Interviewer: The target is the rhodanese domain of tRNA 2-selenouridine synthase from Verminephrobacter eiseniae: FLHDVPLLDVRAPVEFAQGAFPGAVNHPLMDDAERHQVGLCYRQQGQPAAIALGQQLVSGHTRRERIAAWAAFAQAHPDGLLYCLRGGLRSQIALQWLHSEAGIAYPRVPGGYKALRMFLIDTTQ

The starting minibinder is: DSDAQLQFFFGLLIFFDLPGEDATFEDLIEAALYIAGENEEIEEFVLKAFSKLIGRKFETLEEIEEFYENNPDLYSDKYDFFDDLFEVANQ

Computed backbone of the complex, before any changes:
Amino acid sequence: FLHDVPLLDVRAPVEFAQGAFPGAVNHPLMDDAERHQVGLCYRQQGQPAAIALGQQLVSGHTRRERIAAWAAFAQAHPDGLLYCLRGGLRSQIALQWLHSEAGIAYPRVPGGYKALRMFLIDTTQ
Amino acid sequence: DSDAQLQFFFGLLIFFDLPGEDATFEDLIEAALYIAGENEEIEEFVLKAFSKLIGRKFETLEEIEEFYENNPDLYSDKYDFFDDLFEVANQ
């Protein structure tokens, strides 16, 4: 079912490499280096500093380039879906930016992380 | 879909999705209150969203903090918390 639909995966590259829907394309919201830097900042300077750093890292030119990559995918694949496999929060933010910054309304994989996780468990058994 | 809403949820995402970290529900509430305390527009959004989520009016961030301190087991799954909060924020 889902492996025949164009899928945009906004998870980190390490997550994508460990397992993804067949045929999905990875355009991360936050990359592996950024997540590592934020994690280190959290351990060294605490939660407020980590939040501020993450917001700075995904801003300006970097943020615009990521939104542009998502927009290009969405325009090339009007029948596609965007997803992440945890909580749905990354997909929700990405779709919000895609709408507010590029004017594109695009769907996410229905049922959220919980429903999707249960579907994947069932289909892999 | 206000700028304050996006700033709040992105701030939570930063802490929620850290690799190798096991953020607790208490950690997430602490982060939410921190983000809300830094900006009056975000604070107004958070008070509204949490009031809607719980079904009681919160007039201060301290009231939200006290509520969750008195109800430490309200959510067993932090992903359920995020889904519910995001849903009420978009109504």

Designer: Every structure and outcome here is a model's prediction, not a measurement.

Interviewer: Take F16L/P19A/E43R. Binder F16 grazes target R86, P19 rests on target R35, and E43 has no steady contact. Which binds more strongly, variant or parent?

Designer: Neither; they look equivalent in the predictions, so the parent stays. L16 brushes target L89, while A19 and R43 make no lasting contact. These positions seem to contribute little.

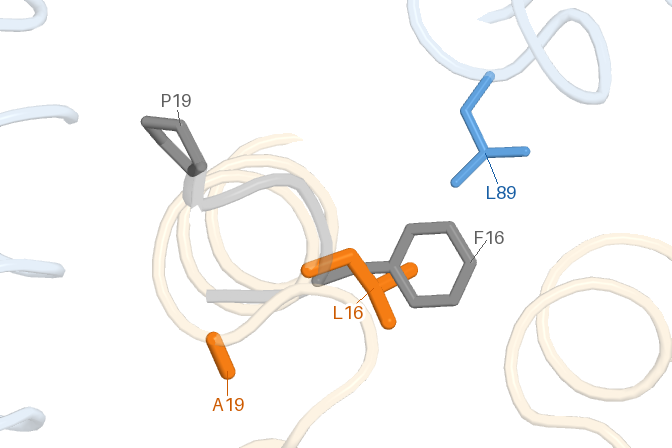
P19A and F16L near target L89, with the old binder laid onto the new pose, old side chains gray, new ones orange and target residues blue. Each close-up shows one of several predicted models, with close polar atoms joined by dashes; the discussion ignores those that don't recur across predictions.

Interviewer: In L18F/Y34F/D80S, binder L18 meets target V38, G39 and Y42, Y34 meets P48 and I51, and D80 is free. Better, worse or tie?

Designer: Predicted worse, with no reliable pose. Phenylalanine may crowd position 18, but the substitutions can't be separated.

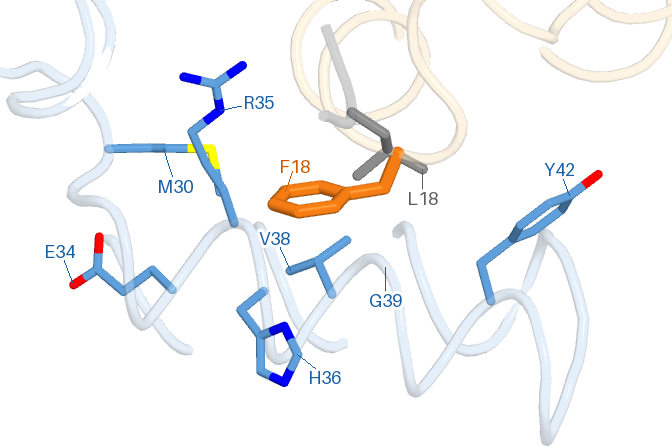
L18F near target V38, G39 and Y42, with the variant laid onto the parent's pose.

Interviewer: What happens with F9D/F16V/E21D? Binder F9 touches target L89, F16 grazes R86, and E21 contacts Y42 and pairs with R43.

Designer: Predicted binding goes down, and the placement becomes uncertain. A charge against hydrophobic L89 is one plausible cost.

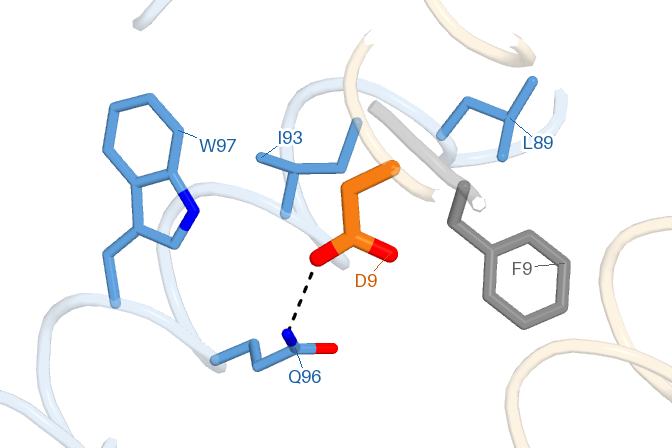
F9D near target L89, I93, Q96 and W97.

Interviewer: How does L13R/D27N/A31V fare? Binder L13 sits among target L29, L89, R90 and I93; D27 and A31 hydrogen-bond to Q47 through backbone.

Designer: It is expected to fare worse, without a settled pose. Arginine may suit that greasy pocket poorly, especially beside positive R90.

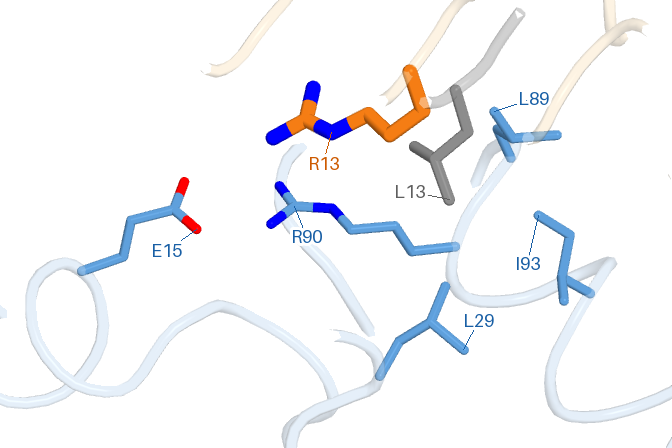
L13R near target L29, L89, R90 and I93.

Interviewer: Keep or drop F10L/L13A/E30D? Binder F10 spans target L29, G54, Q55, V58, I93 and W97, L13 occupies the adjoining pocket, and E30 skims Q47.

Designer: Drop it; predicted binding suffers and no clear pose emerges. Shrinking both hydrophobic residues probably leaves space unfilled.

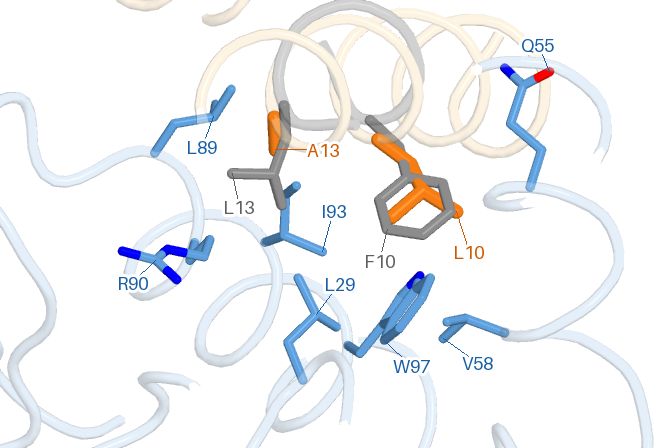
F10L and L13A near target L29, V58, I93 and W97.

Interviewer: Is G11F/I14M/D17I stronger or weaker? Binder G11 skims target I51 and Q55, I14 lies against both and G54, and D17 bonds to R35 and R90.

Designer: Weaker, as modelled, with no dependable pose. A ring may not fit where glycine was, and isoleucine cannot keep the salt bridge to R90.

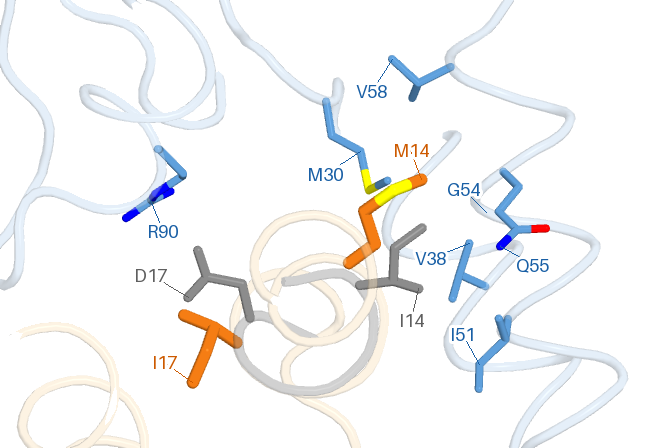
I14M and D17I near target I51, G54, Q55 and R90.

Interviewer: Rank L6F/Y79R/F82Y against the parent. Binder L6 touches target Q96 and W97, Y79 touches R86, and F82 touches L89.

Designer: The parent is predicted to bind more strongly; the variant has no convincing pose. Arginine facing R86 could be repelled, though any of the three may matter.

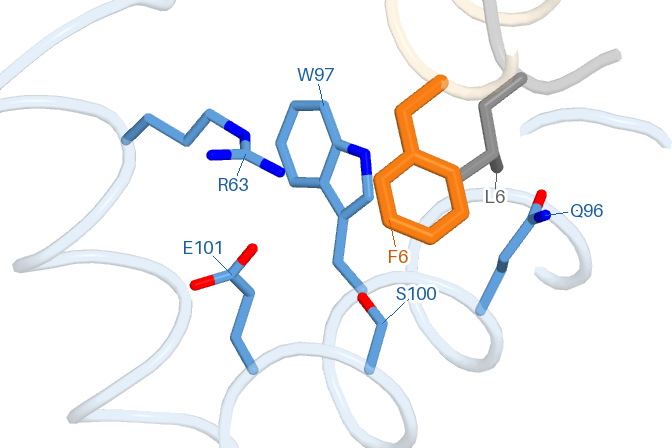
L6F near target Q96, W97 and S100.

Interviewer: Better, worse or tie for F9N, replacing the binder's ring against target L89?

Designer: Worse in the prediction, and the docking is unresolved. This single substitution suggests position 9 needs hydrophobic bulk, which fits the F9D variant too.

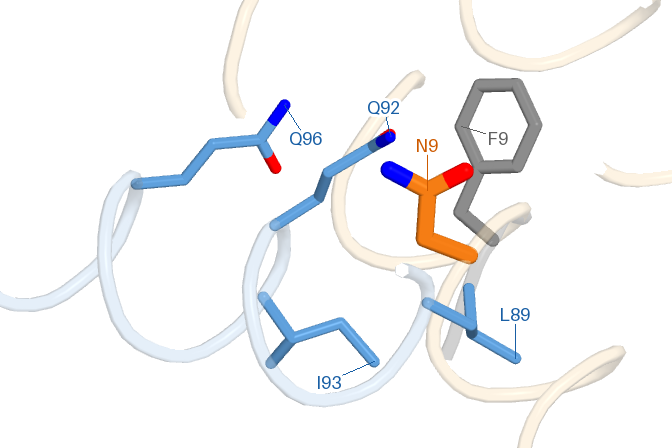
F9N near target L89, Q92, I93 and Q96.

Interviewer: What happens with L13F/G20Q/F86R? Binder L13 fills the pocket by target I93, G20 brushes R43, and F86 covers L89 and Q92.

Designer: Computed binding falls, leaving no trustworthy pose. Position 13 may need leucine's shape, but losing the ring at 86 could also explain it.

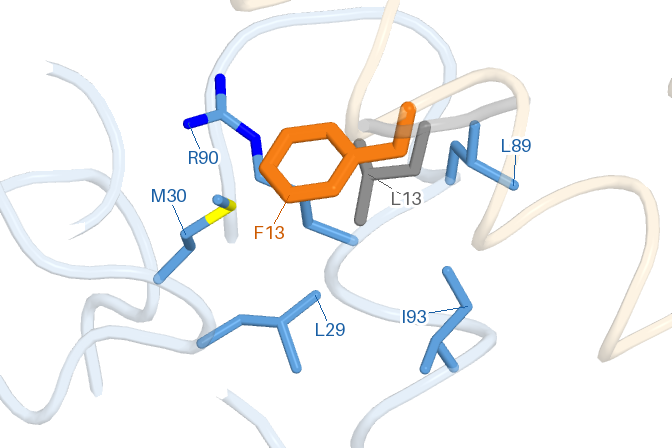
L13F near target L29, L89, R90 and I93.

Interviewer: How does F16L/P19A/F82R fare? Binder F16 grazes target R86, P19 meets R35, and F82 lies on L89.

Designer: It is predicted to fare worse, with uncertain placement. The first two were tolerated earlier alongside E43R, so suspicion falls on putting a charge against L89.

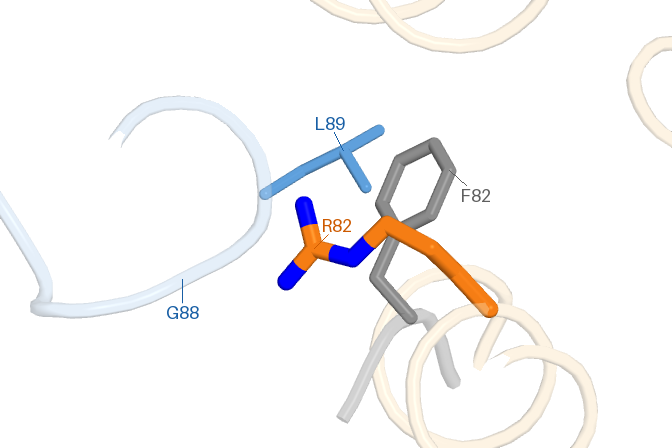
F82R near target G88 and L89.

Interviewer: Keep or drop F86Y, at the binder's ring over target L89 and Q92?

Designer: Drop it; modelled binding suffers and no firm pose remains. Only a hydroxyl is added, so the site may lack room or a partner for it.

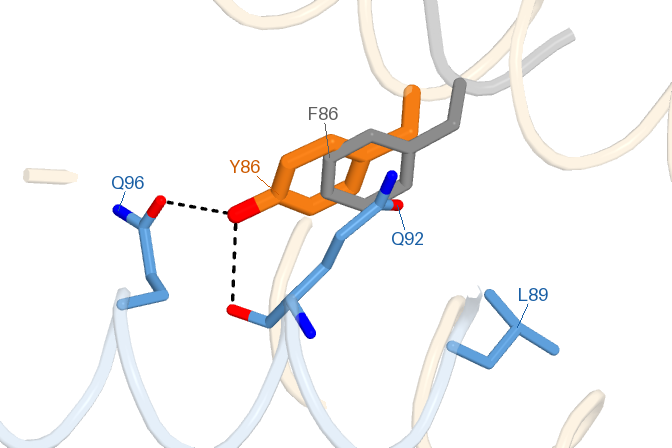
F86Y near target L89, Q92 and Q96.

Interviewer: Is Q5M/L6Q/N90Q stronger or weaker? Binder L6 touches target Q96 and W97; Q5 and N90 have no stable contacts.

Designer: Predicted stronger, and it becomes the parent. Binder Q6 keeps that packing and adds hydrogen bonds to target R63 and S100, M5 reaches Q96, and Q90 stays free. An amide probably suits this polar rim, though no substitution is isolated.

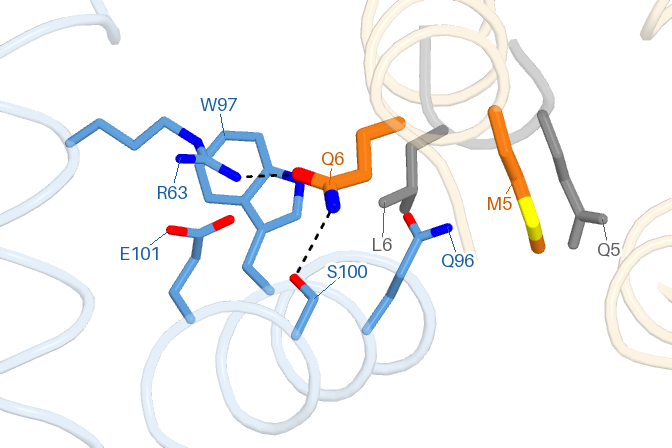
L6Q and Q5M near target R63, Q96, W97 and S100.

Interviewer: Rank F86L against this parent, where binder F86 lies on target Q92 and Q96.

Designer: The parent is expected to bind more strongly, and the variant's pose is unclear. Leucine is hydrophobic too, so the ring's size and flat shape seem to matter.

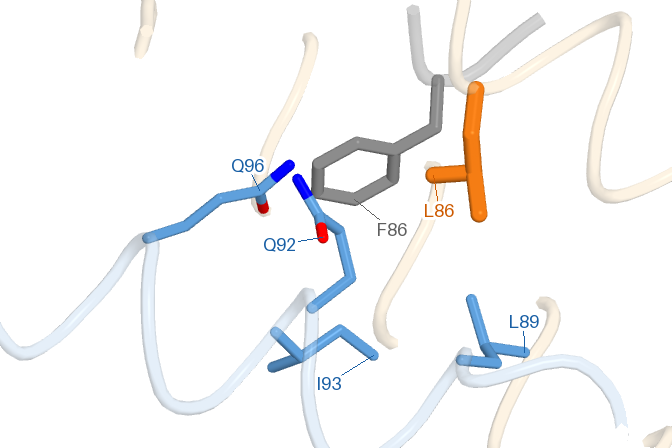
F86L near target Q92, I93 and Q96.

Interviewer: Better, worse or tie for F10W/G11E/Y34M? Binder F10 contacts target L29, M30, Q55, V58 and W97, G11 skims I51 and Q55, and Y34 meets P48.

Designer: Far worse by prediction, with no credible pose. Enlarging neighbors 10 and 11 may overfill the center of the interface.

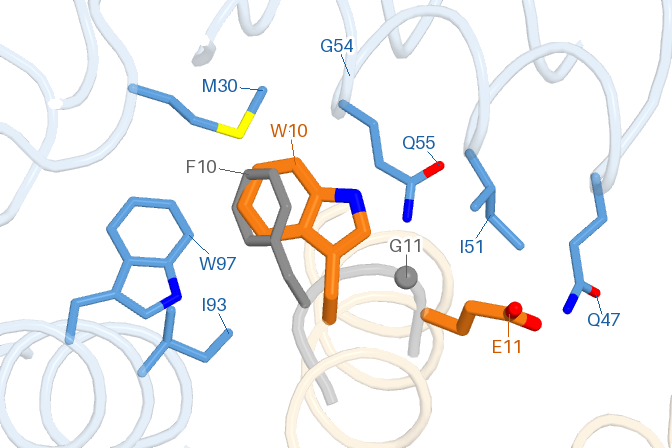
F10W and G11E near target M30, I51, Q55 and W97.

Interviewer: What happens with Q7Y/I14M/A31D? Binder Q7 has a backbone hydrogen bond with target Q55, I14 lies on G54 and Q55, and A31 brushes Q47.

Designer: Predicted binding drops, and the pose is unsettled. Both I14M variants lose ground, hinting that isoleucine fits better, but neither tests it alone.

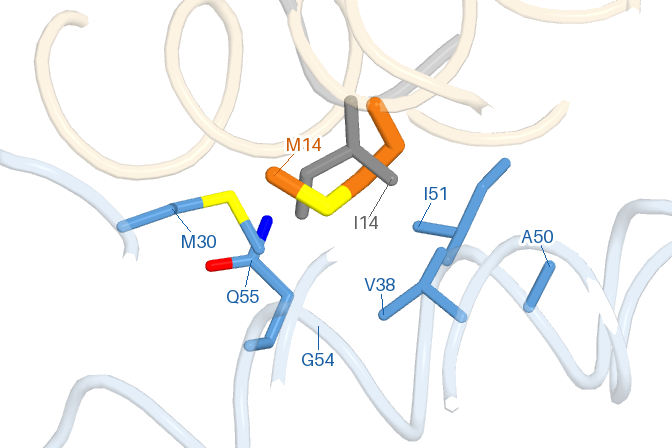
I14M near target I51, G54 and Q55.

Interviewer: How does E38R fare? Binder E38 has no steady hold on the target.

Designer: It fares better in the model and is the new parent. Binder R38 hydrogen-bonds to target Q55, probably because it offers reach and donor groups that glutamate lacks.

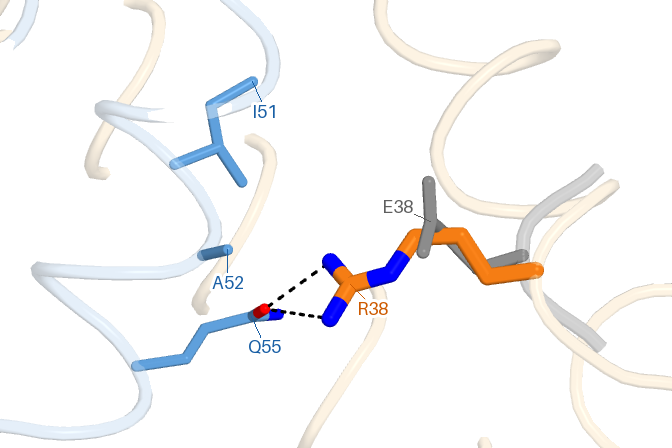
E38R near target I51, A52 and Q55.

Interviewer: Keep or drop Q7D/P19A/R38Q? Binder Q7 and R38 bond to target Q55, and P19 now rests on G39 and Y42.

Designer: Keep it as the parent; predicted binding improves greatly. Binder D7 retains the backbone bond and forms a salt bridge with target R63, Q38 still bonds to Q55, and A19 only brushes Q47. Binder Q6 also gains a hydrogen bond to target E101. The salt bridge is a plausible driver, but the three share the credit.

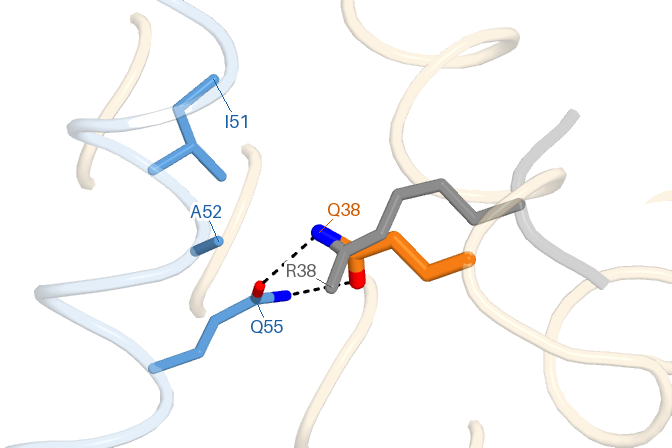
R38Q near target I51, A52 and Q55.

Interviewer: Is F86W stronger or weaker? Binder F86 still covers target Q92 and Q96.

Designer: Weaker, the prediction says. W86 keeps both and adds target I93, but binder M5 loses Q96 and Q6 loses E101. The larger ring may unsettle that rim.

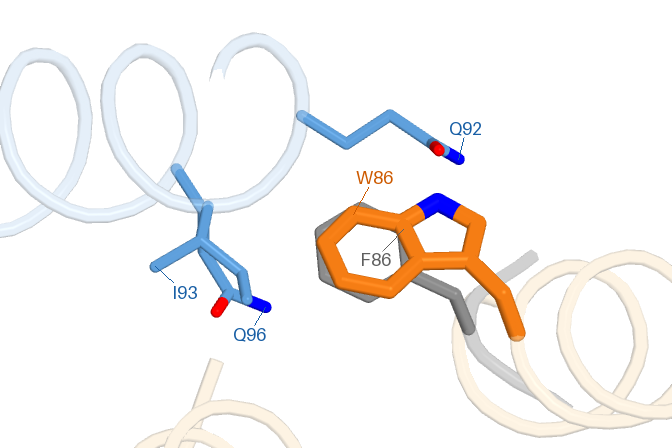
F86W near target Q92, I93 and Q96.

Interviewer: Rank F9N/L18V/F86W against the parent. Binder F9 now touches target I93, L18 touches V38 and Y42, and F86 touches Q92 and Q96.

Designer: The parent is predicted to bind far more strongly. N9 still meets I93 and hydrogen-bonds to Q96, V18 keeps its partners, and W86 holds only Q92. Binder Q6 loses target E101, and D7 its bond to Q55. The drop exceeds that of F86W alone, probably reflecting lost hydrophobic bulk at 9, perhaps also at 18.

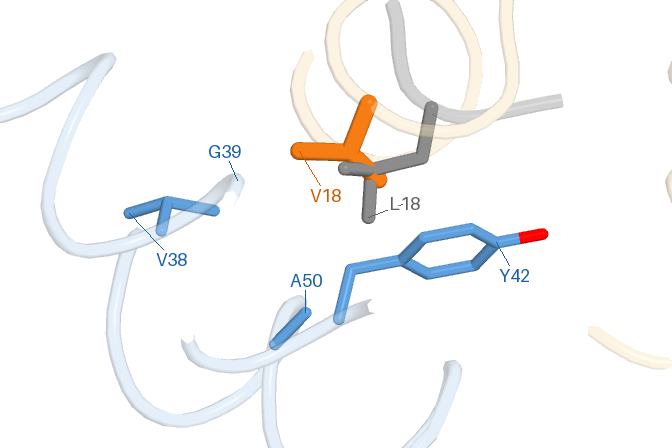
L18V near target V38, G39, Y42 and A50.

Interviewer: Which design is best overall?

Designer: The one carrying Q5M/L6Q/Q7D/P19A/E38Q/N90Q relative to the start. It has a confident modelled interface and far better predicted binding: DSDAMQDFFFGLLIFFDLAGEDATFEDLIEAALYIAGQNEEIEEFVLKAFSKLIGRKFETLEEIEEFYENNPDLYSDKYDFFDDLFEVAQQ

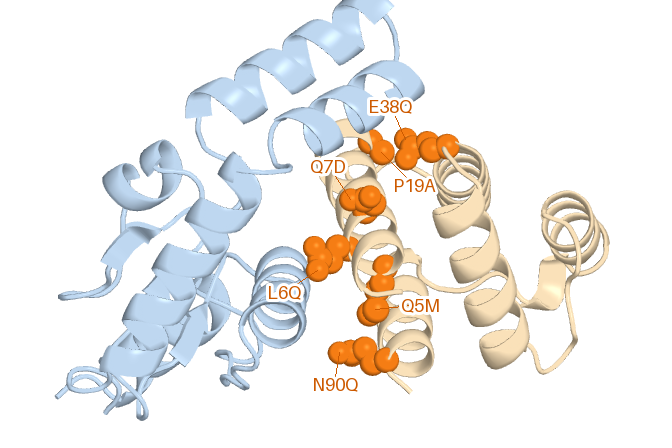
The final complex, with the target pale blue, the binder pale orange and side chains that differ from the start as orange spheres.

Interviewer: What does this target want from a binder?

Designer: The predictions favor a closely fitted hydrophobic center. Binder F9, F10, L13 and F82 cover the surface around target L29, V58, L89, I93 and W97, while I14 meets I51 and L18 meets V38 and Y42. Single substitutions support phenylalanine at 9 and especially at 86, over target Q92 and Q96; evidence for the others comes from combined changes.

At the rim they favor polar partners: glutamine at binder 6 for target R63, S100 and E101, aspartate at 7 for R63, and a hydrogen-bond donor at 38 for Q55. Positions 16 and 19 look more tolerant. They disfavor charging or resizing the central residues, adding bulk at G11, and replacing F86, even with another aromatic.